# Fitting a minibinder to the strands of a NIPSNAP protein

A tryptophan sits beside a phenylalanine on a strand near the end of the target, offering a binder a broad aromatic surface. The target is a NIPSNAP domain-containing protein from Paenibacillaceae, and its designed partner is an 88-residue minibinder. Every structure and change in binding here is computed, not measured.

Target: MKGRGAMFKCFVEYRIASEHCSAYTQWMKARLVDNPHVHLYEGTEQPGLYVEVWEAATEGAAEQMKKERCDERSAWHEMTCWVPGGPSKVHAWIFRAV

Starting binder: MEKLLIFPKDSSPEDTLEYKLKNAKPGSPLRIYIIEGDKFVIFRIDGKFYGYPIDKENKELIKAVKEAKKILKKKGNVSVEERKLKPQ

Structure prediction before any mutation:
Amino acid sequence: MKGRGAMFKCFVEYRIASEHCSAYTQWMKARLVDNPHVHLYEGTEQPGLYVEVWEAATEGAAEQMKKERCDERSAWHEMTCWVPGGPSKVHAWIFRAV
Amino acid sequence: MEKLLIFPKDSSPEDTLEYKLKNAKPGSPLRIYIIEGDKFVIFRIDGKFYGYPIDKENKELIKAVKEAKKILKKKGNVSVEERKLKPQ
Repeated sequence: MKGRGAMFKCFVEYRIASEHCSAYTQWMKARLVDNPHVHLYEGTEQPGLYVEVWEAATEGAAEQMKKERCDERSAWHEMTCWVPGGPSKVHAWIFRAV
Repeated sequence: MEKLLIFPKDSSPEDTLEYKLKNAKPGSPLRIYIIEGDKFVIFRIDGKFYGYPIDKENKELIKAVKEAKKILKKKGNVSVEERKLKPQ
């Protein structure tokens, strides 16, 4: 049986300190160019609140995406310096689409 | 029209939003992520995220949020935080 579109999603939530939002936005735009499976959202009434939705076809792919997204050795870790409270305040969760 | 149901990977599709809301631990905040453009609403209940399908006019989204708030108001000691998100 073959997968049909995005069977899994990885939800990543965090806040960016207001003094760092310009640096974050520039950094994140560059990341998104190379990661078309990642969709970014910003809070309409909560400046600095961001949510990433990562699309994955399989559970294994979603687990690897979550692992990479939260790995302190990956380039993604760079943004945690802009998050109040640091890396522990970047929350990631995997959803199964049905 | 296809309805996308999004559940935590470790939950059963038979689990309902109503069940999760009714059994939420007292004192835990309910966070509702409203992702604009008729994609979905995500509820964070007891530290876990649950997806809810929405229709193209957001009427089902509005109804789901209103019903969630009504259920939690009956429980009392519960706070609700809404987080409306738009695409970047």

Residues belong to the binder unless marked as the target's. Each mutant is built on the running best and compared with it.

## The fourth strand and the opening loop

K84, on strand 4, hydrogen-bonds through its backbone to target T44. Does K84T leave binding intact?

Prediction: Yes, essentially untouched, though the pose is uncertain. Backbone bonds may care little which side chain is attached. The starting design remains the running best.

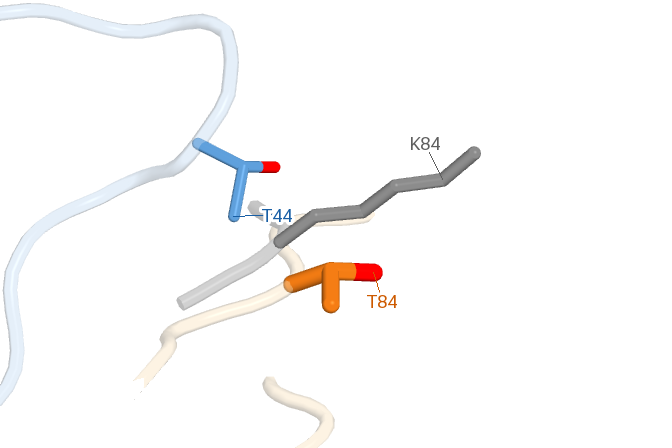
K84T beside target T44, with the old side chain gray, the new one orange and the target blue. Dashes in these pictures mark polar contacts in a single prediction; the description keeps to bonds found in a majority of the models.

Loop residue P8 grazes target I94 and F95, while R44 on strand 2 brushes target E13. Is P8D+R44V favourable or unfavourable?

Prediction: Unfavourable, with no reliable pose. Placing an acid near hydrophobic residues could hurt, as could removing a positive charge near a glutamate.

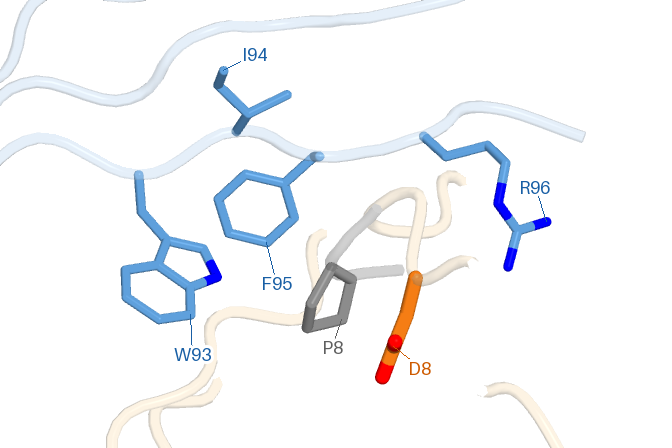
P8D laid onto the earlier pose, near target W93, I94, F95 and R96.

P8 skims the target, and P53 on strand 3 makes no lasting contact. Which way does P8S+P53Y move binding?

Prediction: Sharply upward, and this becomes the running best. S8 has no steady partner, and Y53 only brushes target K9, A97 and V98. L5 loses its packing on target V98, as does L85 on target L49. These contacts hardly explain the gain; replacing either proline may let the backbone settle better.

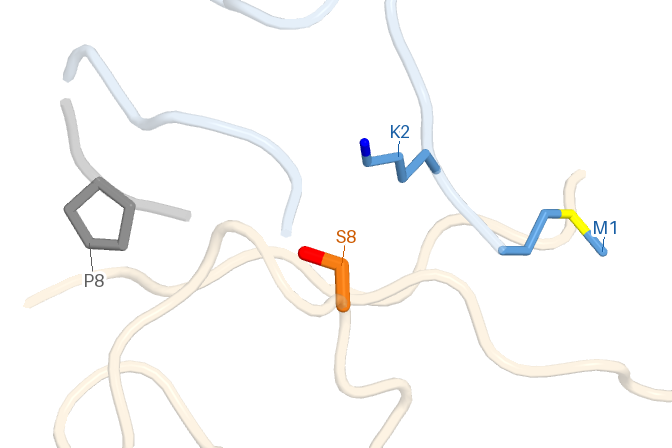
P8S near target M1 and K2, with the old binder laid onto the new pose.

## Side chains along strands 3 and 4

Y53 lightly touches the target's last residues. R83 forms a salt bridge with target E13, rests on target L49 and lies near the like charge of target R15. Does Y53W+R83A leave binding intact?

Prediction: No, it impairs binding severely, and no clear pose emerges. Alanine cannot make the salt bridge, but tryptophan's bulk may also be responsible.

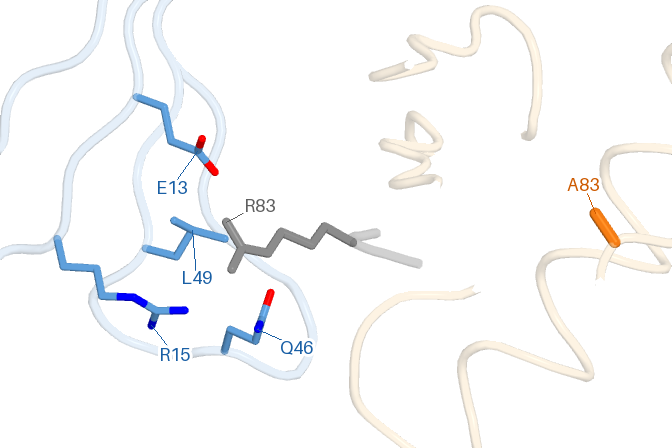
R83A laid onto the earlier pose, among target E13, R15, Q46 and L49.

L85 nestles against target Y41 and V51, while Y53 lies near target K9. Is Y53K+L85K favourable or unfavourable?

Prediction: Strongly unfavourable, without a dependable pose. One lysine would probably face a like charge, and the other a hydrophobic patch.

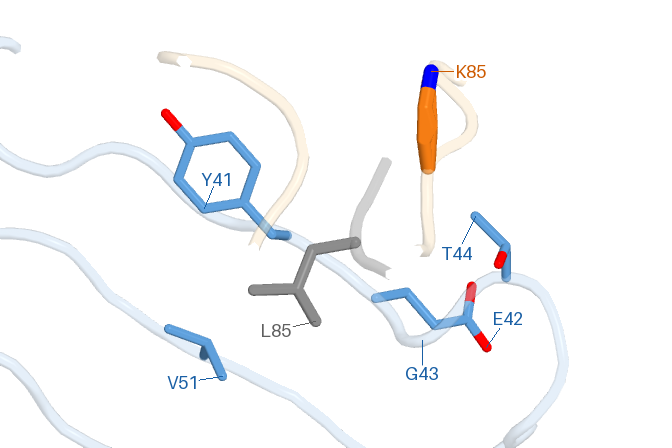
L85K laid onto the earlier pose, near target Y41, E42, G43, T44 and V51.

Beyond L85 and its patch, the terminal Q88 pairs backbones with target L40, lies against target L40, Y41 and E42, and hydrogen-bonds to that glutamate. Which way does L85Y+Q88N move binding?

Prediction: Steeply downward. Y85 spreads over more of the target and hydrogen-bonds to target E13, which loses its bond to Y33. N88 keeps the hydrogen bonds but packs only against target L40. Salt bridges form from D38 to target K9 and from K86 to target E42, so added contacts need not mean a better fit.

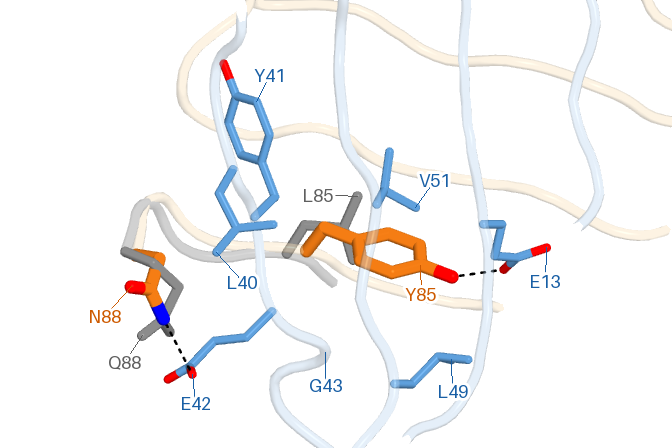
L85Y+Q88N among target residues including E13, L40, Y41, E42 and V51.

K86 pairs backbones with target E42 and leans on target T44; loop residue D10 has no stable contact. Does D10Y+K86N leave binding intact?

Prediction: No, it greatly impairs binding, and the pose is unresolved. Asparagine's low preference for strands might disturb the pairing, though D10Y could contribute.

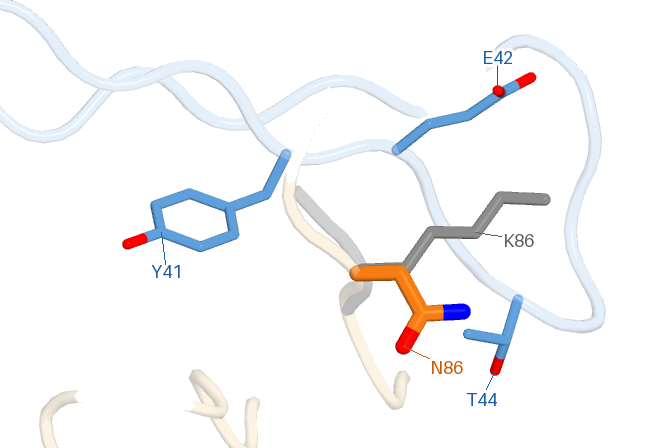
K86N beside target Y41, E42 and T44.

## The binder's body and central strands

Neither L17 in the first helix nor L30 on strand 1 steadily touches the target. Is L17I+L30R favourable or unfavourable?

Prediction: Very unfavourable, with no trustworthy pose. Interface contacts offer no explanation; the binder's own fold may suffer.

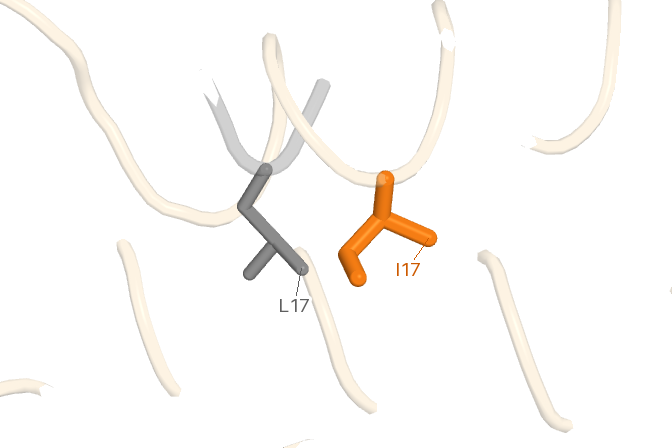
L17I laid onto the earlier pose, with no target residue close enough to draw.

F40 on strand 2 presses against target K9 and F95, while Y52 on strand 3 has no regular partner. Which way does F40K+Y52I move binding?

Prediction: Far downward, leaving the pose uncertain. Lysine would trade aromatic packing for a positive charge near target K9, a plausible cost that cannot be separated from Y52I.

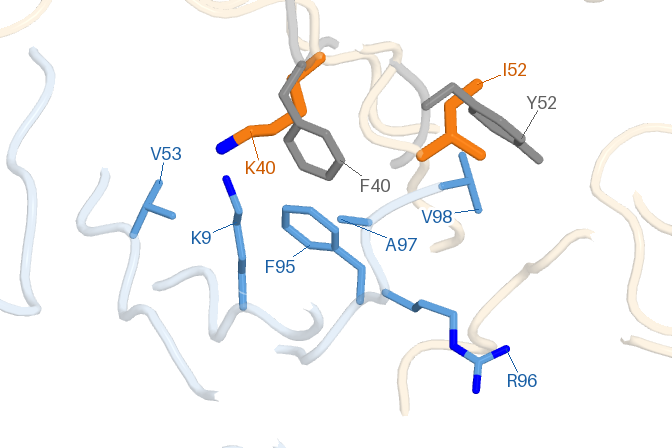
F40K+Y52I near target K9, V53, F95, R96, A97 and V98.

## Around target Y41

Y53 grazes target K9, A97 and V98, and L85 rests on target Y41 and V51. Does Y53P+L85M leave binding intact?

Prediction: No, it weakens binding greatly. P53 brushes only target V98, M85 reaches more of the target, and Q88 loses its hydrogen bond to target E42. D38 bonds to target Y41 but approaches the like charge of target E55. Proline, lacking a backbone NH, may suit strand 3 poorly, although methionine could share the blame.

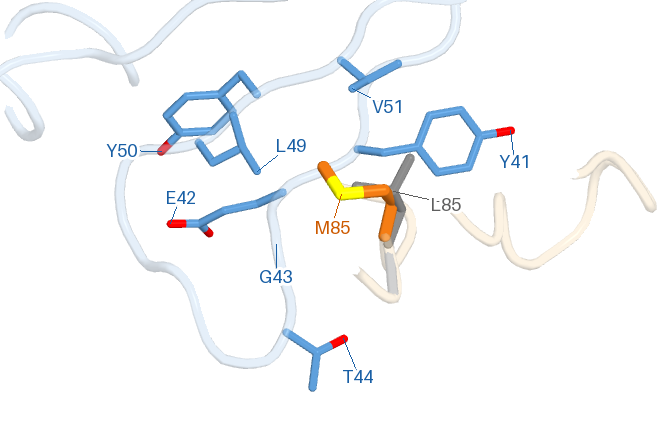
L85M among target residues including Y41, L49, Y50 and V51.

P87 lies against target Y41, whereas D10 holds no steady contact. Is D10Y+P87I favourable or unfavourable?

Prediction: Heavily unfavourable, with no settled pose. Proline's ring may fit the tyrosine especially well, but D10Y again clouds the cause.

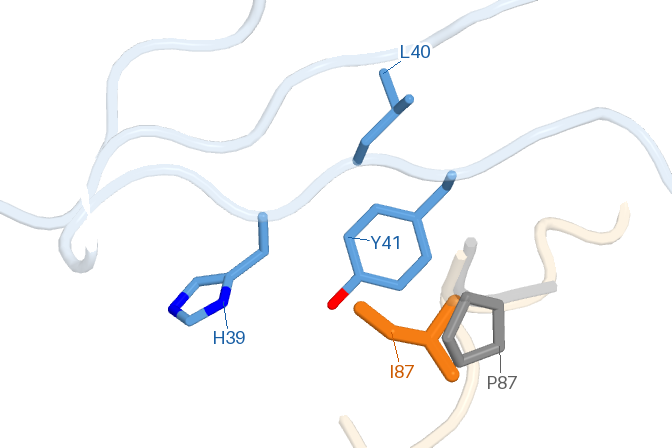
P87I beside target H39, L40 and Y41.

L85 touches both target Y41 and V51. Which way does L85V alone move binding?

Prediction: Sharply downward, and the binder cannot be placed reliably. Valine is probably too short. Together with the paired lysine, tyrosine and methionine substitutions, this suggests that shape matters as well as hydrophobicity.

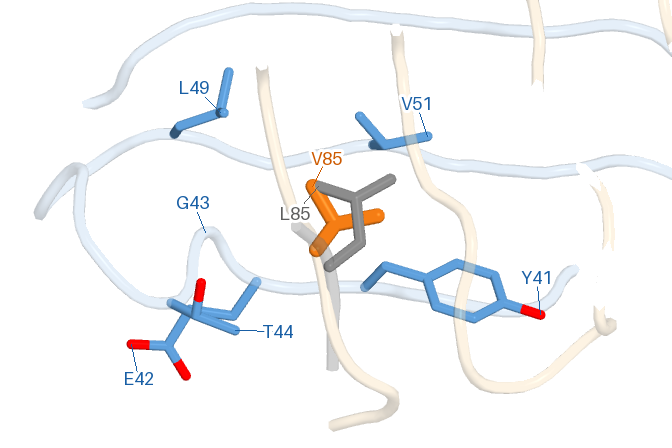
L85V among target residues including Y41, L49 and V51.

P87 meets the ring of target Y41. Does P87D alone leave binding intact?

Prediction: No, it impairs binding badly, with no convincing pose. Like isoleucine, aspartate gives up proline's rigid ring, which may both pack on the tyrosine and steady the tail.

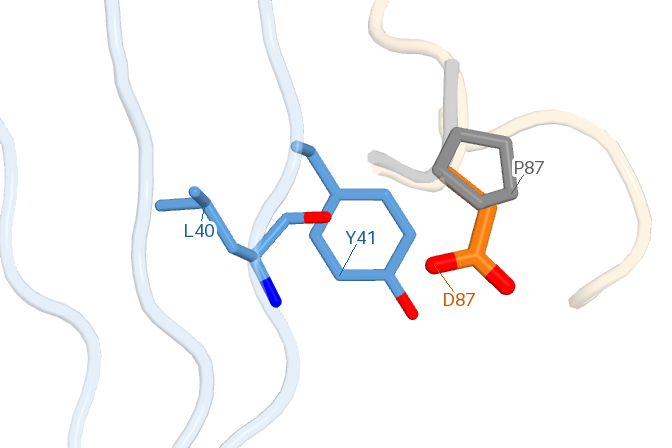
P87D beside target L40 and Y41.

## The first helix and the target's last strand

T16, in the first helix, makes no persistent contact with the target. Is T16I favourable or unfavourable?

Prediction: Favourable, and it is carried forward. I16 has no steady contact either, but the pose shifts. P13 now packs against target V98, I42 meets target W93, and G51 pairs backbones with target R96. I42 leaves target F11, while Q88 loses its packing on target Y41 and hydrogen bond to target E42. The benefit looks indirect, perhaps arising from how the helix sits within the binder.

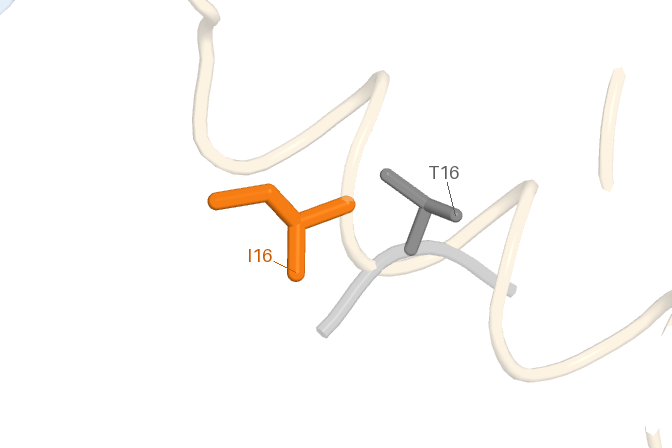
T16I, with no target residue close enough to draw.

I42 on strand 2 rests on target W93 and F95, while E81 on strand 4 has no stable partner. Which way does I42L+E81R move binding?

Prediction: Upward, and both substitutions join the running best. L42 keeps the aromatic partners and R81 just reaches target E13. R83 gains packing on target L49, while L61 leaves target V98. Either leucine's shape or the charge reversal near a glutamate could account for the gain.

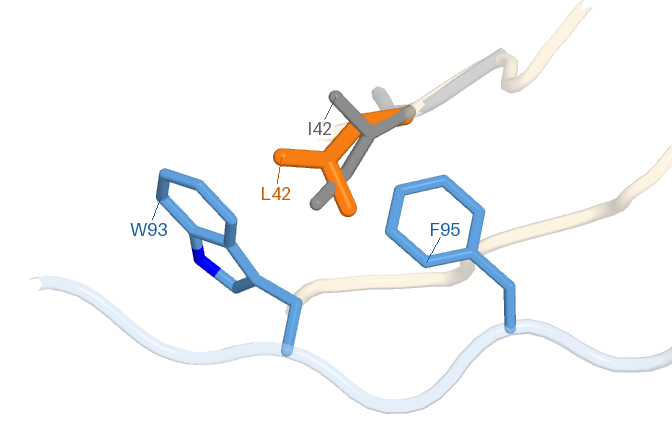
I42L against target W93 and F95.

Y53 by now packs against target K9 and A97 and makes backbone hydrogen bonds with target R96 and V98. Does Y53L leave binding intact?

Prediction: No, it impairs binding severely. L53 keeps the same contacts, D38 gains a salt bridge to target R4, and Q88 settles against target Y41 and E42. The contacts do not explain the loss. Tyrosine's particular shape or hydroxyl may matter, consistent with the other substitutions here.

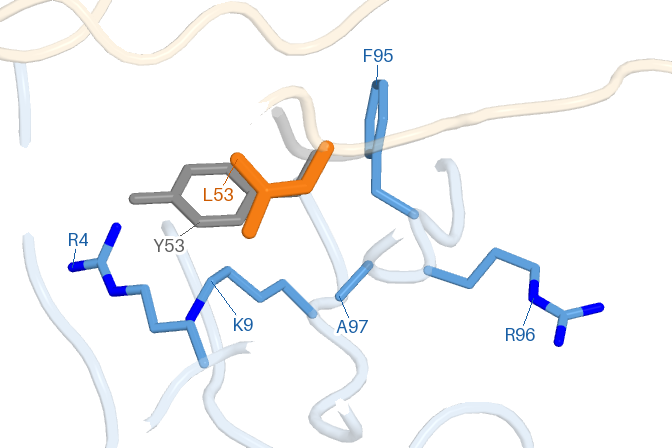
Y53L near target R4, K9, F95, R96 and A97.

L42 lies across target W93 and F95. Is L42D favourable or unfavourable?

Prediction: Strongly unfavourable. D42 merely grazes target F95, although R83 gains a hydrogen bond to target Q46 and Q88 packs against target E42. A short, charged side chain probably covers these rings poorly and is costly to remove from water.

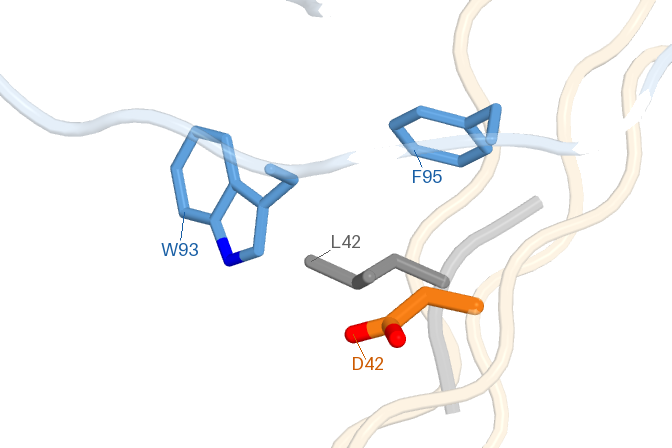
L42D beside target W93 and F95.

## What the target wants

The best design overall is P8S+T16I+I42L+P53Y+E81R. It is predicted to bind far better than the start, with a confidently modelled interface.

Final binder: MEKLLIFSKDSSPEDILEYKLKNAKPGSPLRIYIIEGDKFVLFRIDGKFYGYYIDKENKELIKAVKEAKKILKKKGNVSVRERKLKPQ

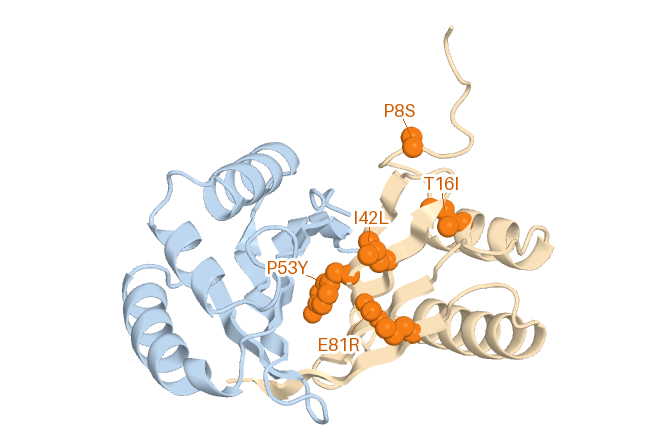
The final complex, with the target pale blue, the binder pale orange and side chains changed from the start as orange spheres.

The predictions favor backbone pairing along two stretches of the target. G51 and Y53 pair with the target's end at R96 and V98, while K84, K86 and Q88 pair with target T44, E42 and L40.

Around that pairing, they favor well-fitted hydrophobic side chains: F40, L42 and F49 over the surface formed by target F11, W93 and F95, and leucine at 85 and proline at 87 against target Y41. Tyrosine is preferred at 53, and isoleucine at 16 appears to help indirectly. Target E13 takes a hydrogen bond from Y33 and a salt bridge from R83.

The predictions argue against acids at 42 or 87, valine at 85 and leucine at 53. Less certainly, since those substitutions come in pairs, they also disfavor lysine at 40 or 85, larger residues at 85 and the loss of R83.